Scientist: What surface does the binder cover on this target, a bacterial antibiotic biosynthesis monooxygenase?

Target sequence: MLAVFAKCIVQKGQEGEFLKLAHALAEKSREEAKNVSYDVLTDPQGTDNAYYFLEKWQDKAGLDLHMQQQYFVDTIAAVGKISEGDLEIHLYETV

Starting binder: QKEEEEIKEAIKALKFLIQFARSFGSEGMSEEEFNDFILSLLERFAKSTGLTIEEVLEIFYRIR

Predicted structure:
Amino acid sequence: MLAVFAKCIVQKGQEGEFLKLAHALAEKSREEAKNVSYDVLTDPQGTDNAYYFLEKWQDKAGLDLHMQQQYFVDTIAAVGKISEGDLEIHLYETV
Amino acid sequence: QKEEEEIKEAIKALKFLIQFARSFGSEGMSEEEFNDFILSLLERFAKSTGLTIEEVLEIFYRIR
């Protein structure tokens, strides 16, 4: 099983738009057969414009297929326009 | 000028998408499989943004 942890810094003032996009992405992602879980997170002790994605996928093929979905591409493109800097992305495997 | 700002936004967006692809896509794939994977993403990005595939390819080669 694969786990994805990603951090995105959102342009100040764009947090509402980000959450709309991120929640729609999460809802659609949970409908994919190989998705185990998909959560959008904040750090209550962190900055108010930092958000995180915590995802679990059954295998790499499930994750690869997810990245090919039109809704994924649409959402990531939209998020990219309202973000700051680069994504921080980490991939893990369960034991 | 409007087109220039549209291109700047597209560069940011495509850079995000490519970060995902590079983080997960290359390992366990042949070079041909990875190229097909990337081309599929670029085609979907063109559809998402209304850009032609040629315009998307130009952006992609600028950020590689």

Colleague: Two binder helices cover the target's helical stretch from Lys60 to Lys81, plus the neighboring loop and strands. Hydrophobic side chains such as Met67, Ile76 and Ile89 lie among polar ones such as Gln70 and Asp86. Every residue we mention from position 60 upward is the target's. These structures and binding effects are all computed, not measured.

Scientist: What does K12L+L17I+F20W do in the first helix?

Colleague: Predicted affinity is essentially unchanged, so the start remains the working design. Trp20 reaches additional target residues, Val4 and Ala6, while Leu12 loses lysine's hydrogen bonds to the Lys81 and Ser83 backbone. Ile17 shifts toward Ala77. Gains and losses may cancel.

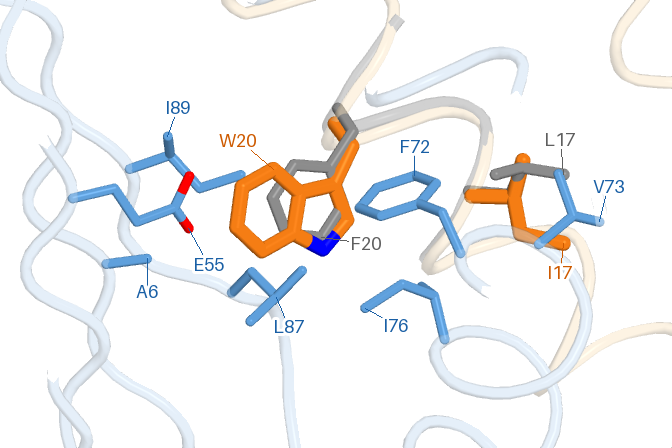
F20W and L17I near target Phe72, Ile76 and Ile89, with old side chains gray, new ones orange and target residues blue. The close-ups each come from a single predicted structure, whose polar contacts are dashed; the text goes by what most predictions agree on, which may be fewer bonds.

Scientist: And K12L+F16I+L17M?

Colleague: The calculation strongly disfavors it and yields no reliable placement. Binder Phe16 spans target Cys8, Ile76, Val79 and Leu87, and the smaller, branched isoleucine may fill that space poorly.

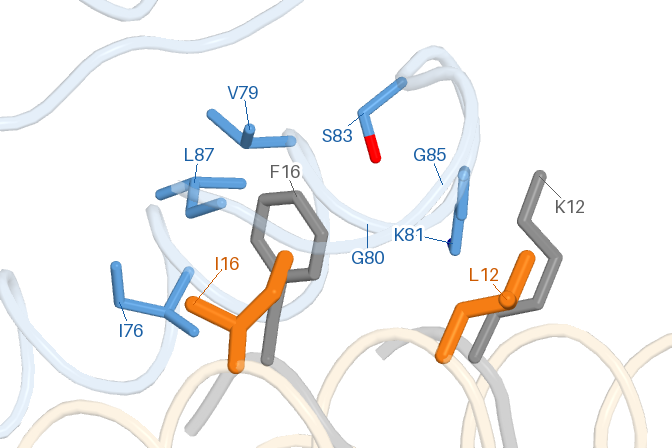
F16I and K12L near target Ile76, Gly80 and Ser83.

Scientist: What about F16G+F20R+F24W?

Colleague: That is predicted to weaken binding greatly, leaving the pose uncertain. All three phenylalanines cover hydrophobic target surface. Glycine removes a side chain, arginine brings charge beside Leu87 and Ile89, and tryptophan adds bulk; any could hurt.

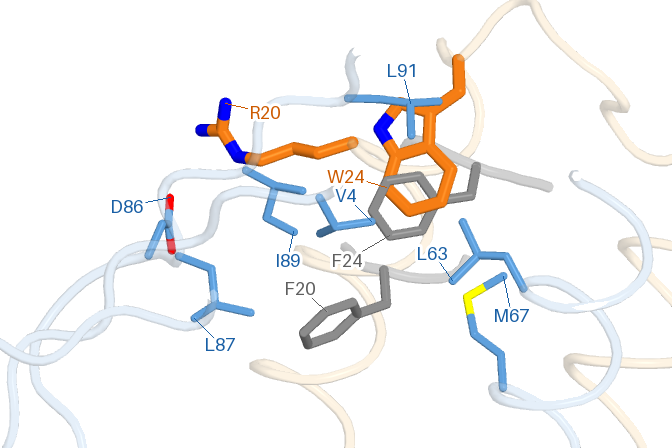
F24W and F20R, overlaid on the earlier pose, near target Met67, Leu87 and Ile89.

Scientist: How does K12I+Q19L+F37D fare?

Colleague: Predicted affinity falls sharply, with no dependable structure. The side chains that hydrogen-bond from binder positions 12 and 19 become nonpolar, and Asp37, in the second helix, could repel target Asp64.

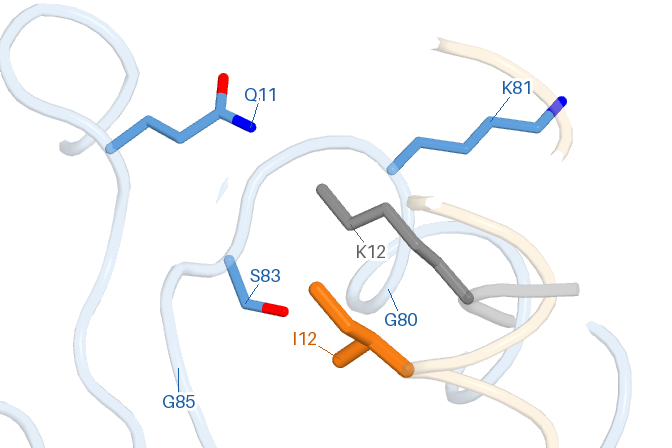
K12I near target Gly80, Lys81 and Ser83.

Scientist: Suppose the step is L17W+K47E.

Colleague: The predicted effect is strongly negative, and the docking is unresolved. Tryptophan may crowd Phe72, Val73 and Ile76, which Leu17 touches, though the charge reversal beside Gln70 could contribute.

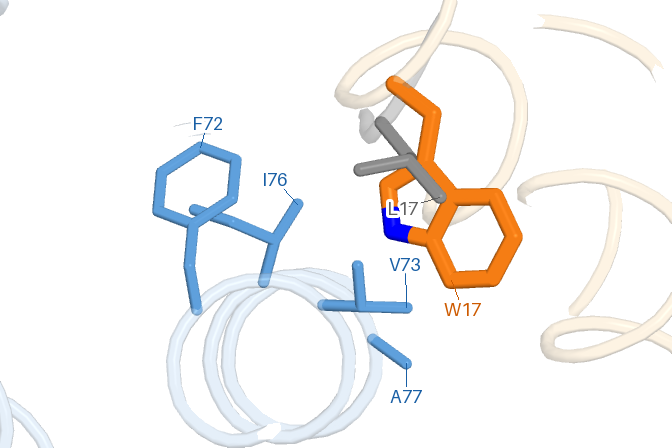
L17W near target Phe72, Val73 and Ile76.

Scientist: What happens with K47L+S48W in the second helix?

Colleague: It is computed to be very unfavorable, with no trustworthy pose. Binder Ser48 hydrogen-bonds to Asp74, in a spot that may be too tight for tryptophan.

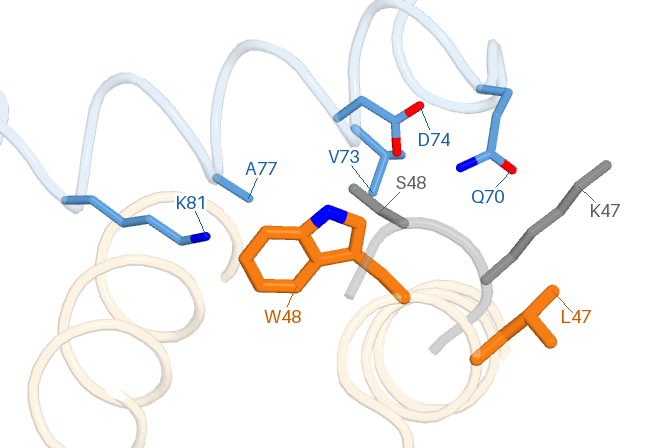
S48W and K47L near target Gln70 and Asp74.

Scientist: And F24Y+L41Y+K47R?

Colleague: Predicted affinity drops steeply. Tyr41 gains a hydrogen bond to the Met67 backbone and Arg47 one to Gln70, so the contacts explain little. Tyr24 does lose Leu91, and its hydroxyl may suit those hydrophobic surroundings poorly.

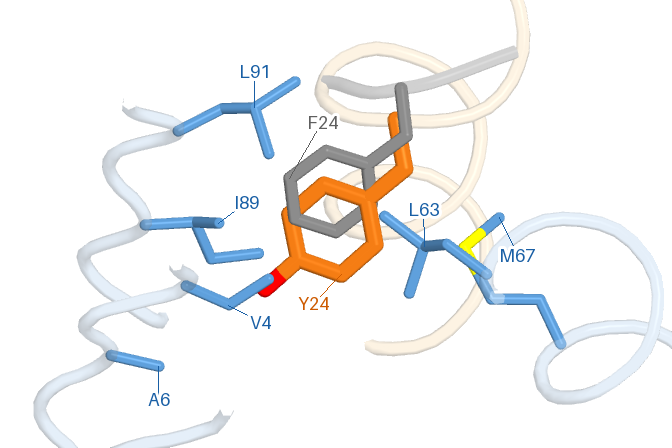
F24Y near target Val4, Met67 and Leu91.

Scientist: What about E9K+K12Y+L41S?

Colleague: The calculation disfavors it heavily and cannot place the binder reliably. Lys9 would put like charge beside target Lys81, Tyr12 removes lysine's hydrogen-bonding amine, and Ser41 shrinks a hydrophobic side chain near Met67.

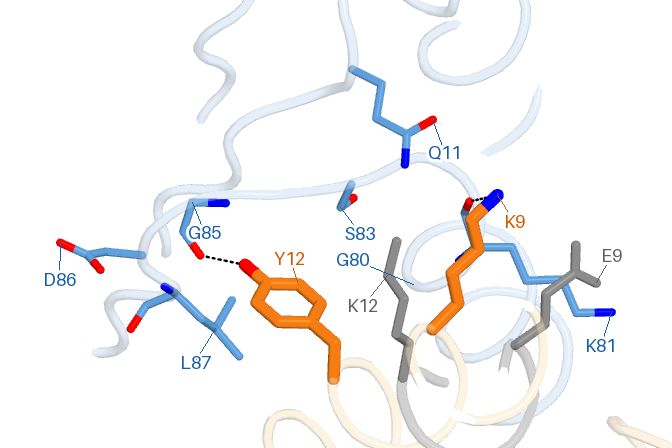
K12Y and E9K near target Gly80, Lys81 and Ser83.

Scientist: How about E27K+M29V in the binder's loop, together with S48T?

Colleague: That step is predicted to weaken binding. Thr48 adds a hydrogen bond to Gln70, but position 27 loses its backbone hydrogen bond to Lys60, perhaps through charge repulsion. Val29 makes no lasting contact.

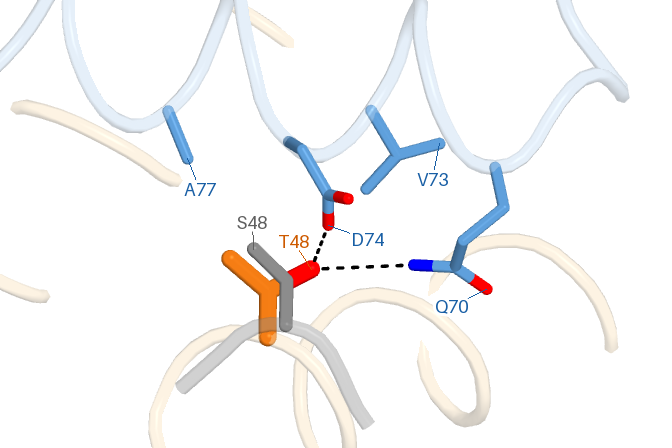
S48T near target Gln70 and Asp74.

Scientist: What does E9D+F24L+R44K do?

Colleague: Predicted affinity rises, and this becomes the working design. Asp9 still meets Lys81, Leu24 keeps phenylalanine's hydrophobic partners, and Lys44 retains the hydrogen bonds to Gln68 and Gln70. Smaller side chains of similar chemistry may fit more comfortably, but the unchanged contacts single out none.

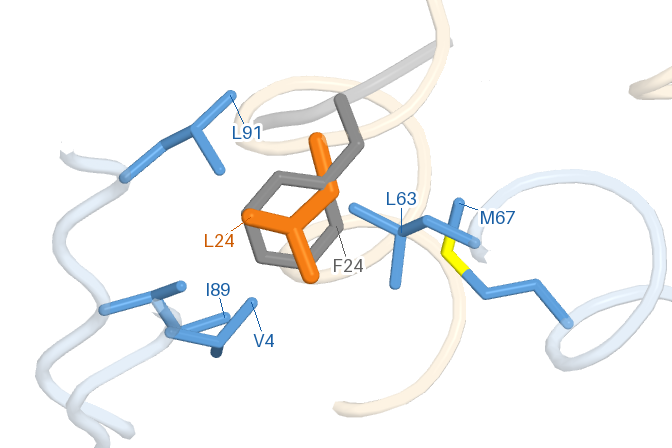
F24L near target Val4, Leu63, Met67, Ile89 and Leu91.

Scientist: And A13S+S48A on top of that?

Colleague: The calculation favors it, so both edits carry forward. Ser13 adds a hydrogen bond to the Ala77 backbone. Ala48 gives up the bond to Asp74 but now touches Val73 as well. Alanine also suits a helix, so either edit might help.

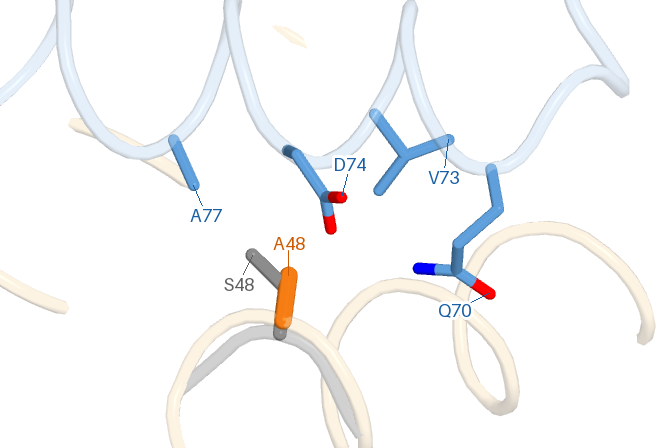
S48A near target Val73 and Asp74.

Scientist: What about L17Y+A48R?

Colleague: The predicted effect is large and negative, with no credible pose. Both binder positions sit against Val73, where the larger side chains may hold the helices away from the target.

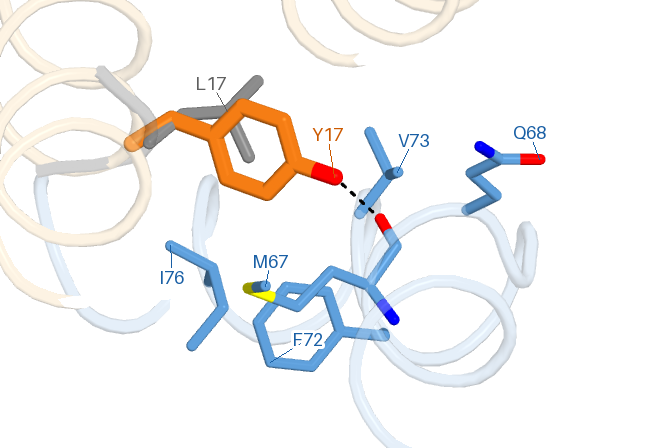
L17Y near target Phe72, Val73 and Ile76.

Scientist: How does K12Y+F16W compare?

Colleague: It is computed to be unfavorable. Tyr12 hydrogen-bonds to the Glu84 and Gly85 backbone instead of Lys81 and Ser83. Trp16 gains target Cys8 and Ile76 but loses Gly80 and Asp86. The extra reach apparently fails to repay those losses.

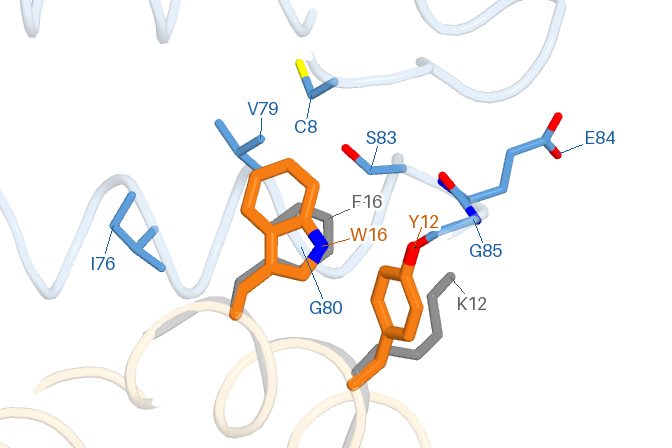
F16W and K12Y near target Ile76, Gly80, Ser83 and Glu84.

Scientist: And L17F+L24A+F45W?

Colleague: Predicted affinity falls. Phe17 trades Val73 for Met67 and Phe72, and Trp45 adds Ile76. Ala24, however, keeps only Leu63, plausibly leaving the hydrophobic patch around Ile89 underfilled.

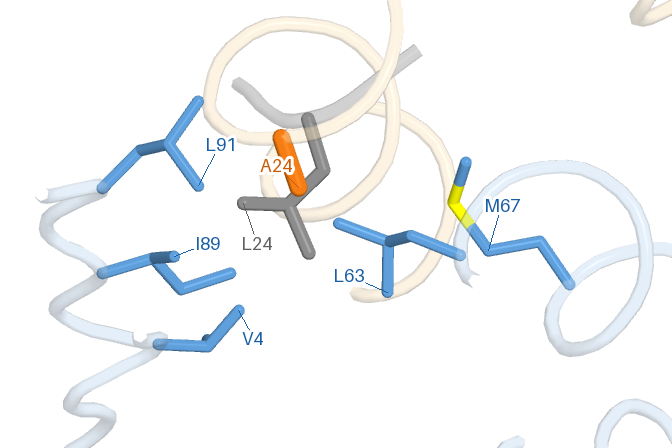
L24A near target Leu63, Met67 and Ile89.

Scientist: What comes of F20M+S23E+G25A?

Colleague: It is predicted to strengthen binding and becomes the working design. Met20 keeps Phe72, Ile76, Leu87 and Ile89, Glu23 still touches Ile89, and Ala25 preserves the backbone hydrogen bond to Lys60. No new contact explains the gain; methionine's flexibility or a steadier helix without glycine might.

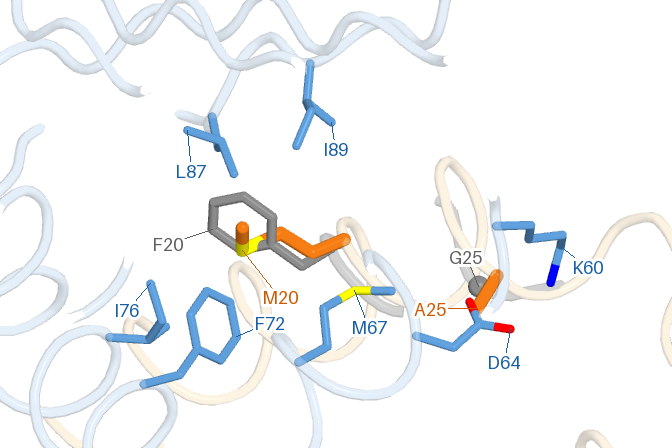
F20M and G25A near target Lys60, Phe72, Ile76 and Ile89.

Scientist: What about A25E+F37V+K47L?

Colleague: The calculation disfavors it. Glu25 loses the bond to Lys60, and Val37 only grazes Asp64, Met67 and Gln68, which phenylalanine covers. Leu47 still touches Gln70, making the other two edits likelier causes.

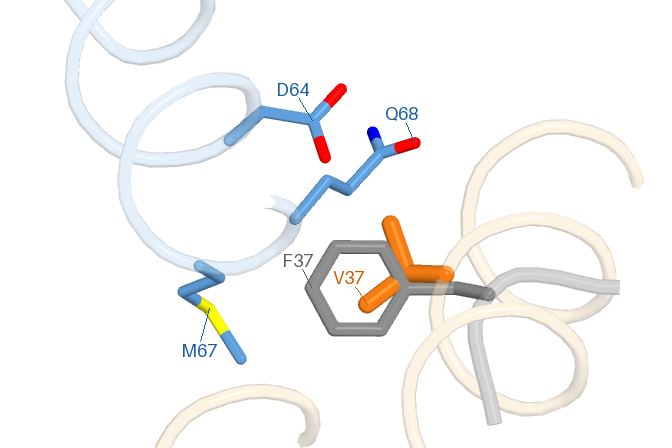
F37V near target Asp64, Met67 and Gln68.

Scientist: And L24F+F37W+L41K?

Colleague: Predicted affinity falls a long way, despite a salt bridge from Lys41 and a hydrogen bond from Trp37, both to Asp64. Phe24 shifts away from target Val4, Ile89 and Leu91, and binder positions 25 and 27 lose their bonds to Lys60. The combined bulk may displace this end of the binder.

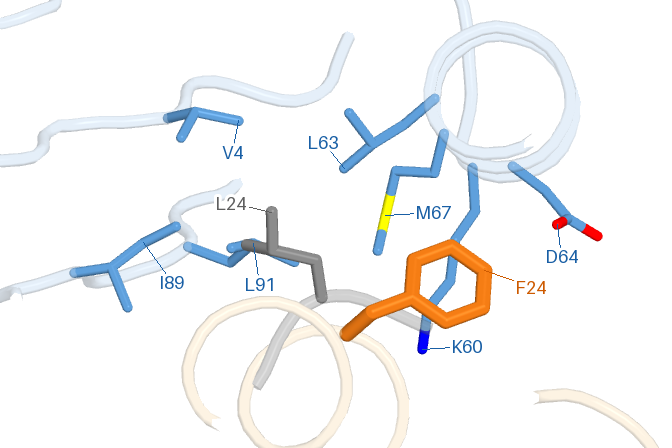
L24F near target Val4, Lys60, Met67 and Ile89.

Scientist: Which design comes out best overall?

Colleague: The one carrying E9D+A13S+F20M+S23E+F24L+G25A+R44K+S48A. Its predicted binding is far stronger than the start's, and its interface is modelled with confidence.

Final binder: QKEEEEIKDAIKSLKFLIQMARELASEGMSEEEFNDFILSLLEKFAKATGLTIEEVLEIFYRIR

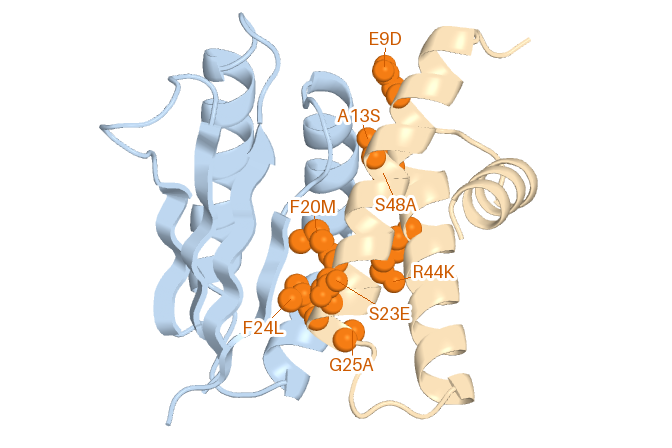
The final complex, with the target pale blue, the binder pale orange and side chains changed from the start as orange spheres.

Scientist: So what does this target want from a binder?

Colleague: The predictions favor a hydrophobic face of moderately sized side chains. Binder Phe16 lies by Gly80 and Leu87, Leu17 by Val73 and Ile76, Met20 between Phe72 and Ile89, and Leu24 by Met67 and Leu91. On the second helix, Phe37 covers Met67 and Phe45 covers Val73 and Ala77.

Around that face, they favor hydrogen bonds to the target's backbone from binder Lys12, Ser13 and Gln19, with Lys44 beside Gln70. They also favor an acidic residue at 9 near Lys81, a small one at 48, and intact backbone bonds from 25 and 27 to Lys60.

Combinations with aromatics at 17, bulk at 48, reversed charges near target lysines or much smaller side chains at 16, 24 or 37 are disfavored, and extra polar bonds do not guarantee a predicted gain. Because the edits come in groups, each single-position preference remains an inference.